Nanobody design against mouse vomeronasal secretory protein 1

The nanobody covered a surface of mouse vomeronasal secretory protein 1 where several strands meet their connecting loops, mixing aliphatic and aromatic side chains with acidic ones. All structures and outcomes here were predicted computationally, and none was tested at the bench.

Target sequence: QDSSFLAFNNGNFSGKWFLKALVSEDDIPINKVSPMLILVLNNGDIELSITHMIYDQCLEVTTILEKTDVPGQYLAFEGKTHLQVQLSSVKGHYMLYCDGEIEGMRFLMTQLIGRDPQENLEALEEFKVFTQIKGLVAENLVILEQMEKCEPESFYELPSRPSE

Starting nanobody: EVQLQASGGGFVQPGGSLRLSCAASGSISSLGRVGWFRQAPGKEREFVSAISGRSPPTSYYADSVKGRFTISRDNSKNTVYLQMNSLRAEDTATYYCAPLFFFVPRAKWPYWGQGTQVTVSS

Predicted starting complex, target first:
Amino acid sequence: QDSSFLAFNNGNFSGKWFLKALVSEDDIPINKVSPMLILVLNNGDIELSITHMIYDQCLEVTTILEKTDVPGQYLAFEGKTHLQVQLSSVKGHYMLYCDGEIEGMRFLMTQLIGRDPQENLEALEEFKVFTQIKGLVAENLVILEQMEKCEPESFYELPSRPSE
Amino acid sequence: EVQLQASGGGFVQPGGSLRLSCAASGSISSLGRVGWFRQAPGKEREFVSAISGRSPPTSYYADSVKGRFTISRDNSKNTVYLQMNSLRAEDTATYYCAPLFFFVPRAKWPYWGQGTQVTVSS
Repeated sequence: QDSSFLAFNNGNFSGKWFLKALVSEDDIPINKVSPMLILVLNNGDIELSITHMIYDQCLEVTTILEKTDVPGQYLAFEGKTHLQVQLSSVKGHYMLYCDGEIEGMRFLMTQLIGRDPQENLEALEEFKVFTQIKGLVAENLVILEQMEKCEPESFYELPSRPSE
Repeated sequence: EVQLQASGGGFVQPGGSLRLSCAASGSISSLGRVGWFRQAPGKEREFVSAISGRSPPTSYYADSVKGRFTISRDNSKNTVYLQMNSLRAEDTATYYCAPLFFFVPRAKWPYWGQGTQVTVSS
């Protein structure tokens, strides 16, 4: 049975994770995050939820990561984003790599997640190496402040439109 | 409060030009990636153009505006501009600017503001 070349067992992936650091090609105005909530679904897809503070505004994001035939590799955003989950050599940590396209704009990002919000220098050093291998600049690393889940606006405010 | 505010719309004849501005409030020290979007009556909001936050910036354009619109930024003023030339009736829409980040589908971004109206008609 050829099922374990990544040794990825997503049965332990569900639950609460802390998004501890990220690197992106562009500056990203995220400075505070709630714990990430991950639910591995019966079909092997993943539901991911996180709340960000972006420009001092609370934004909750929920998305579905669609599994592929390759363990640890997922698709998101109508198949236009490829996500790779890689186990860290430091217990209780994973490293994520996102390579995607929206409207012709490519974006690349790496993320370090952990079960414990405390800084782990060994995991962070491994994450910097991982990031460099993916072609991103590790000096752009952002350490995220952990926050309690905030209350986003409960409605979209639709813009005014000219008469139809 | 931190806001991105679009301005500079108006009425213009076909073939005319307008320059839109997207300005951050004084509490934002730098802008990252910013995009322009538009919404005509009865249609979904669509992507127009984007500019990266790095130096030198990279610019992106929807096919429908490529060659006619030019996006630029002035980081000393925390402002992004959209120069719209050779305007057509189909460019009539409310125009919005917003920060871009890849974890938020644009249909779920709730903080669009009022936008700025561009009307192209003879």

Numbering runs sequentially along each chain, without an antibody scheme. Initially, CDR1 rested against target Y55, while binder R33 and R54 formed salt bridges with target D26 and D27, respectively. CDR3 spread over a hydrophobic patch including target I54, L59, F77 and F107, and binder F47 and Y60 lay against target M105. Each round mutated the best design so far, called the reference, and was compared with it.

Round 1 changed P to F at position 110 in CDR3, where the proline grazed target L59 and F155. The variant performed about as well as the reference in silico and was not kept. The phenylalanine lay against target Q57, L59 and Y156, but this added contact brought no evident benefit.

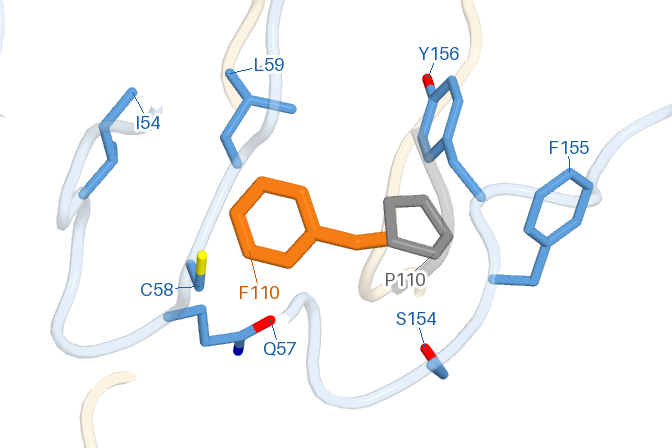
P to F at position 110, with the old side chain in gray, the new one in orange and target residues, including Q57, L59 and Y156, in blue. Only one of the repeated predictions is pictured each time, with dashes for its possible hydrogen bonds; the text goes by what most predictions agree on, which may be fewer bonds.

Round 2 changed Y to I at position 111, a CDR3 residue resting on target Q57. The computed result was roughly a tie, so the reference stood. In a shifted pose, the isoleucine touched target Y55 and Q57, and binder W109 reached target I102. The ring appeared dispensable at this stage.

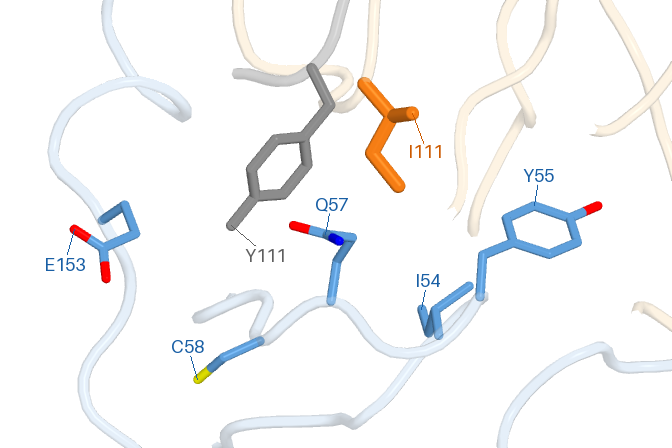
Y to I at position 111, near target Y55, Q57 and E153.

Round 3 combined three CDR3 mutations: L to I at position 100, V to N at position 104 and P to A at position 105. The old residues touched target M105, L59 and F77, respectively. The variant outperformed the reference in silico and replaced it. Binder I100 stayed on target M105, the asparagine only brushed target F77, and the alanine had no consistent partner. Elsewhere, binder R33 settled against target D26, binder Y60 met target G104, and binder Y111 hydrogen bonded to the backbone of target E153. The loop may have seated better, though no single mutation could be credited.

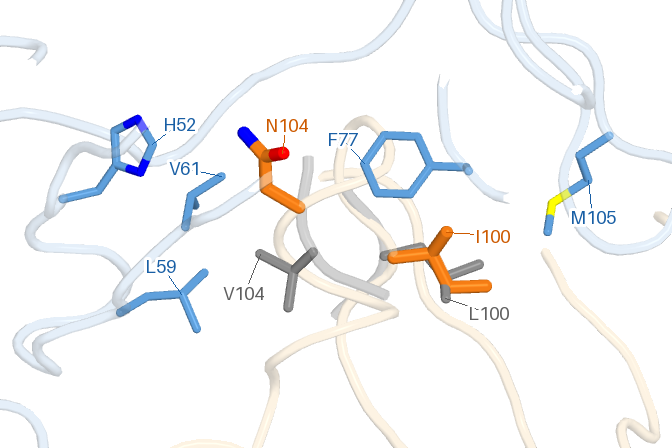
L to I at position 100 and V to N at position 104, with target L59, F77 and M105.

Round 4 changed S to G at position 52 in CDR2 and F to Y at position 101 in CDR3. The serine skimmed target D26, and the phenylalanine lay against target P29, I54 and Y55. In silico, the pair outperformed the reference, and both were carried forward. The glycine remained marginal, the tyrosine contacted target I28, I30, I54 and L59, and binder R54 added hydrogen bonds to target D26 and contact with D27. Glycine's flexibility may have helped CDR2 fit this acidic loop, but its effect could not be separated from the tyrosine's.

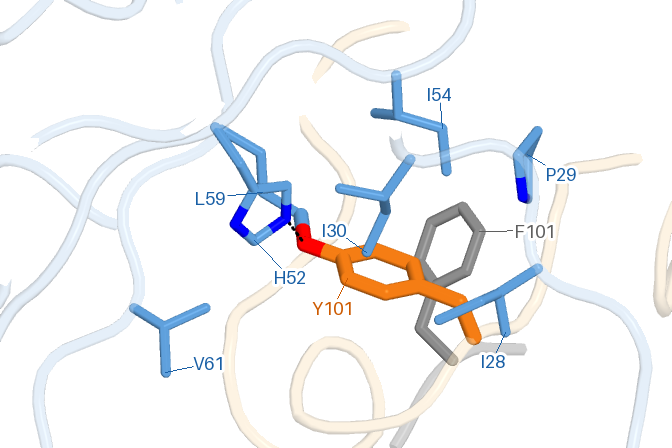
F to Y at position 101, among target I28, P29, I30, I54 and L59.

Round 5 changed I to L at position 28 in CDR1, I to E at position 100 and P to A at position 110. Binder I28 rested on target Y55 and binder I100 on target M105 and F107, while the proline grazed target L59, S154 and Y156. This variant underperformed by a wide margin in silico. The pose moved, the leucine left target Y55, and binder G53 and R54 lost backbone hydrogen bonds to target D26. The glutamate still touched target M105, and a charge in that hydrophobic setting was one plausible cost.

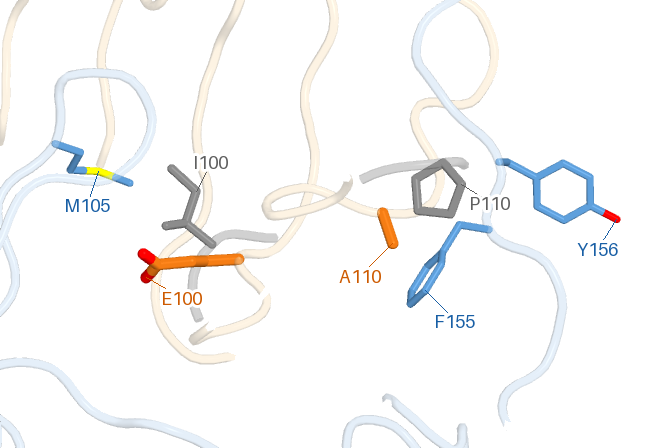
P to A at position 110 and I to E at position 100, with target M105, F155 and Y156 and the old binder laid onto the new pose.

Round 6 made one mutation, I to A at position 100, where the isoleucine touched target M105 and F107. It outperformed the reference in silico and became the new one. The alanine contacted only target M105. Binder L4 reached target Y55, binder S30 hydrogen bonded to target D27, and the backbone bond to target Y55 passed from binder G32 to L31, while binder R106 left target I102. The smaller side chain probably let the neighboring CDR1 settle more favorably.

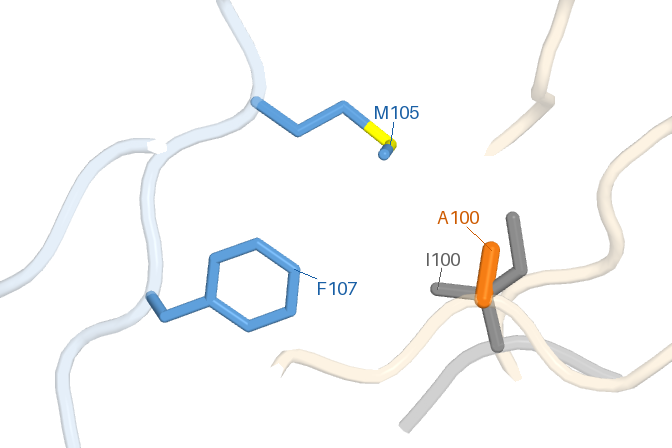
I to A at position 100, beside target M105 and F107.

Round 7 changed G to L at position 53 in CDR2 and F to G at position 102 in CDR3. The glycine's backbone hydrogen bonded to target D26, and the phenylalanine sat among target F77, F107 and M109. The variant heavily underperformed in silico and was dropped. It could not be placed reliably on the target. Removing the ring from its hydrophobic site or crowding the acidic loop could each have been responsible.

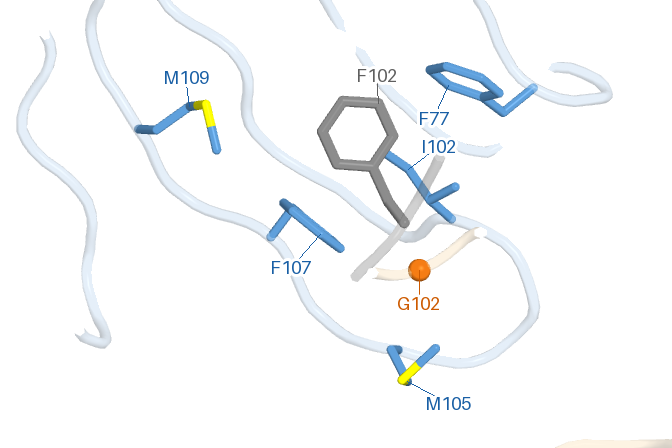
F to G at position 102, with target F77, F107 and M109.

Round 8 changed G to R at position 53, A to F at position 100 and K to Q at position 108 in CDR3. The old residues engaged target D26, M105 and the T62 backbone, respectively. Together the mutations underperformed the reference greatly in silico. Yet the arginine formed a salt bridge with target D27, the phenylalanine touched target I102, E103 and M105, and the glutamine kept the backbone bond while reaching target V61. The contacts that binder L4, S30 and L31 had gained in round 6 disappeared, suggesting that bulk at position 100 may have undone that arrangement.

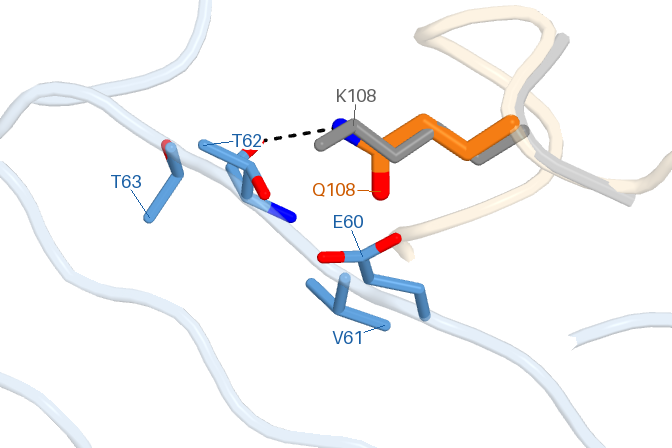
K to Q at position 108, alongside target V61 and T62.

Round 9 changed P to L at position 99, where the base of CDR3 met target I54 and Y55. In silico, this mutation alone underperformed severely. No dependable pose emerged, so contacts could not explain the loss, but proline's rigid ring may have been needed to direct the loop.

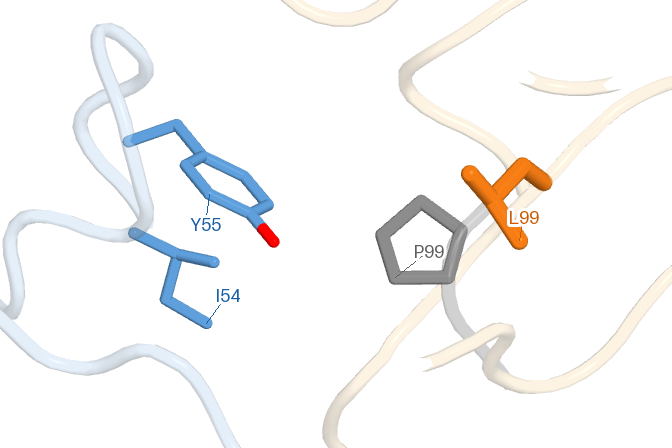
P to L at position 99, next to target I54 and Y55.

Round 10 changed A to G at position 100, Y to D at position 101 and R to P at position 106, all in CDR3. The alanine touched target M105, the tyrosine touched target I28, and the arginine had no regular partner. The design underperformed markedly in silico. Although the proline reached target E103 and M105, the glycine and aspartate made only glancing contacts around target I28, and binder S30 and L31 lost their hydrogen bonds. Stripping nonpolar surface from positions 100 and 101 was a likely contributor.

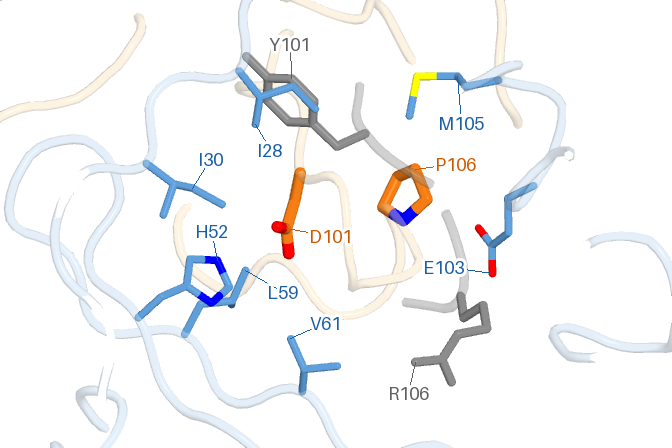
Y to D at position 101 and R to P at position 106, with target I28, I30, H52, E103 and M105.

Round 11 changed L to I at position 31 in CDR1, Y to G at position 101 and P to A at position 110. The leucine's backbone bonded to target Y55, the tyrosine lay on target I28, and the proline brushed target L59. Here the reference far outperformed the variant in silico. The pose shifted, all three new residues touched the target only lightly, and binder I28 and S30 lost their contacts. Either the missing ring or the branching near the CDR1 backbone might have unseated the binder.

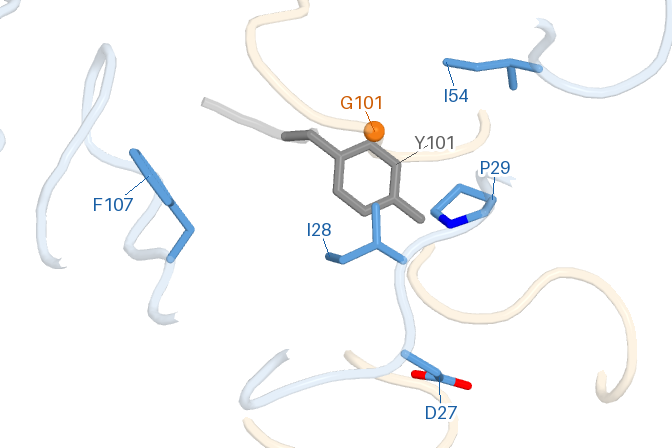
Y to G at position 101, near target I28, P29 and I54.

Round 12 changed only L to V at position 31, the residue whose backbone hydrogen bonded to target Y55. It underperformed sharply in silico. The valine kept that bond and even leaned on the tyrosine, but binder L4 and I28 came away from target Y55, and binder E1 lost its backbone bond to target Q57. Leucine may have supported a CDR1 shape that the beta-branched valine and isoleucine could not.

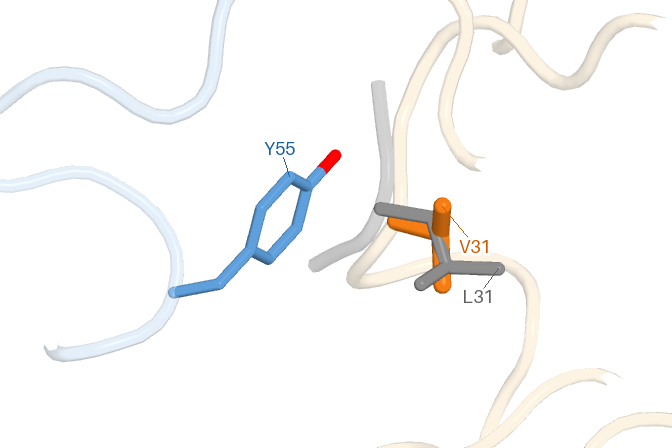
L to V at position 31, beside target Y55.

Round 13 changed V to Y at position 34, a CDR1 residue in faint contact with target Y55. The variant underperformed the reference by a large margin in silico. The new tyrosine found no lasting partner, the pose moved, and binder E1, L4 and S30 lost their contacts. The large ring probably disturbed the nanobody's own packing beneath the loop.

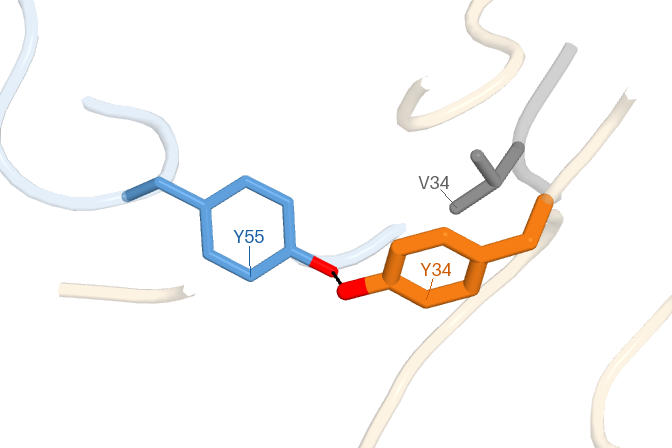
V to Y at position 34, with target Y55.

Round 14 changed S to P at position 27 in CDR1 and F to R at position 102. The serine grazed target D56, while the phenylalanine nestled against target F77, F107 and M109. In silico, the pair underperformed badly, and no trustworthy pose was obtained. A charge in the hydrophobic site was a plausible cause, although proline could also have distorted CDR1.

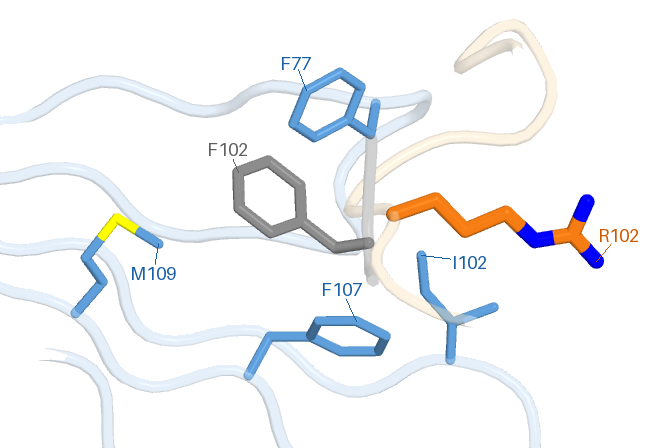
F to R at position 102, with the variant laid onto the earlier design's pose beside target F77, I102, F107 and M109.

Round 15 changed R to G at position 106, a CDR3 residue without persistent target contact. The variant roughly matched the reference in silico and was not adopted. The glycine likewise engaged nothing consistently, suggesting that this side chain mattered little in this pose.

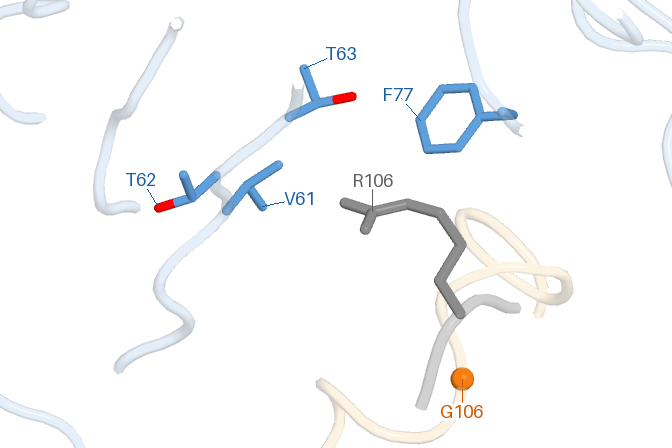
R to G at position 106, with target V61, T62, T63 and F77.

Round 16 changed I to M at position 28 and F to Y at position 102. The isoleucine rested on target Y55, and the phenylalanine on target F77, F107 and M109. The combination strongly underperformed in silico. In a shifted pose, the methionine lost hold of the target, and the tyrosine touched target I102 and F107 but no longer F77 or M109. The hydroxyl may have suited this nonpolar site poorly, though the CDR1 mutation could have contributed as much.

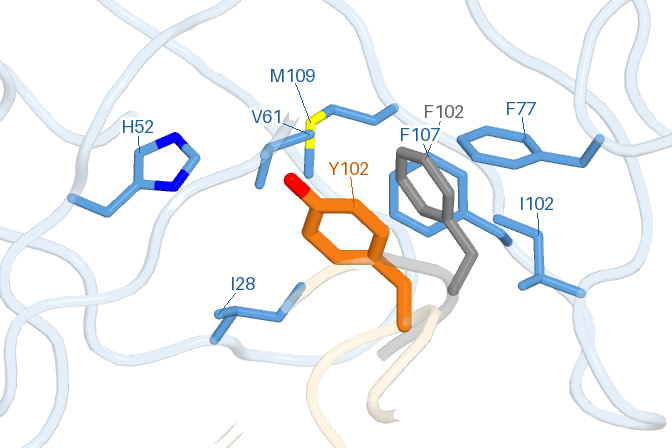
F to Y at position 102, among target I28, F77, I102, F107 and M109.

Round 17 changed G to S at position 32 in CDR1, F to Y at position 102 and P to D at position 110. The glycine skimmed target D27 and P29, the phenylalanine contacted target F77, F107 and M109, and the proline grazed target L59. The variant underperformed greatly in silico and was set aside. The pose shifted, with the serine pressing on target D27 and P29 and hydrogen bonding to Y55. The tyrosine again sat on target I102 and F107, and the aspartate lay near target E153. Both the displaced ring and repulsion between the acids were plausible costs.

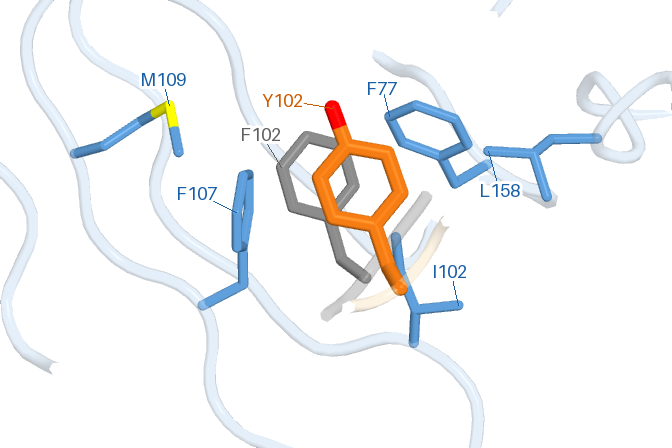
F to Y at position 102, with target F77, I102, F107, M109 and L158.

The best design was the one from round 6, which far outperformed the starting nanobody in silico and had a confidently predicted interface. It carried S to G at position 52, L to A at position 100, F to Y at position 101, V to N at position 104 and P to A at position 105.

Final nanobody: EVQLQASGGGFVQPGGSLRLSCAASGSISSLGRVGWFRQAPGKEREFVSAIGGRSPPTSYYADSVKGRFTISRDNSKNTVYLQMNSLRAEDTATYYCAPAYFFNARAKWPYWGQGTQVTVSS

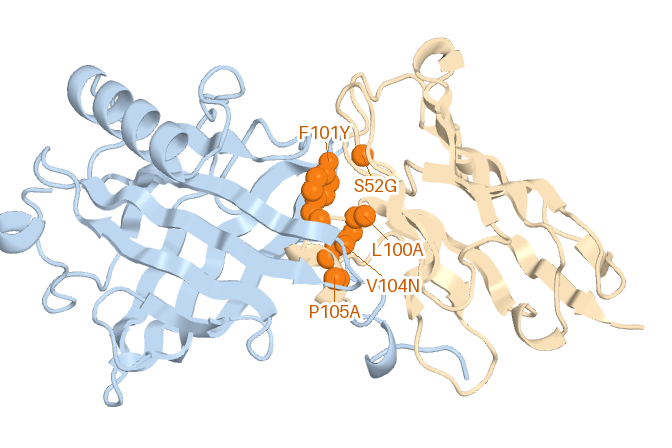
The whole final complex, with the target in pale blue, the binder in pale orange and the side chains that differ from the start as orange spheres.

The predictions favored a binder that held three parts of this target together. On the hydrophobic patch, they favored binder F102 against target F77, F107 and M109, an aromatic residue at position 101 near target I28, and a small alanine at position 100, joining binder F47 and Y60 around target M105. Around target Y55, they favored nonpolar contact from binder L4, I28, P99 and W109, with leucine at position 31 supplying a backbone hydrogen bond. At the acidic loop, they favored binder R33 and R54 on target D26, a compact CDR2 with glycines at positions 52 and 53, and binder S30 bonded to target D27.

The clearest things to avoid, each tested alone, were leucine at binder position 99, valine at 31 and tyrosine at 34. Charges at positions 100 to 102, bulk at 53 and replacements of binder I28 or F102 were also disfavored, though only in combinations. Positions 106, 110 and 111 each tolerated a substitution without gaining from it. New contacts alone were a poor guide: a hydrogen bond from binder Y60 to target D26 appeared repeatedly in variants that underperformed, and the predictions favored preserving the fit around target Y55 over adding local interactions.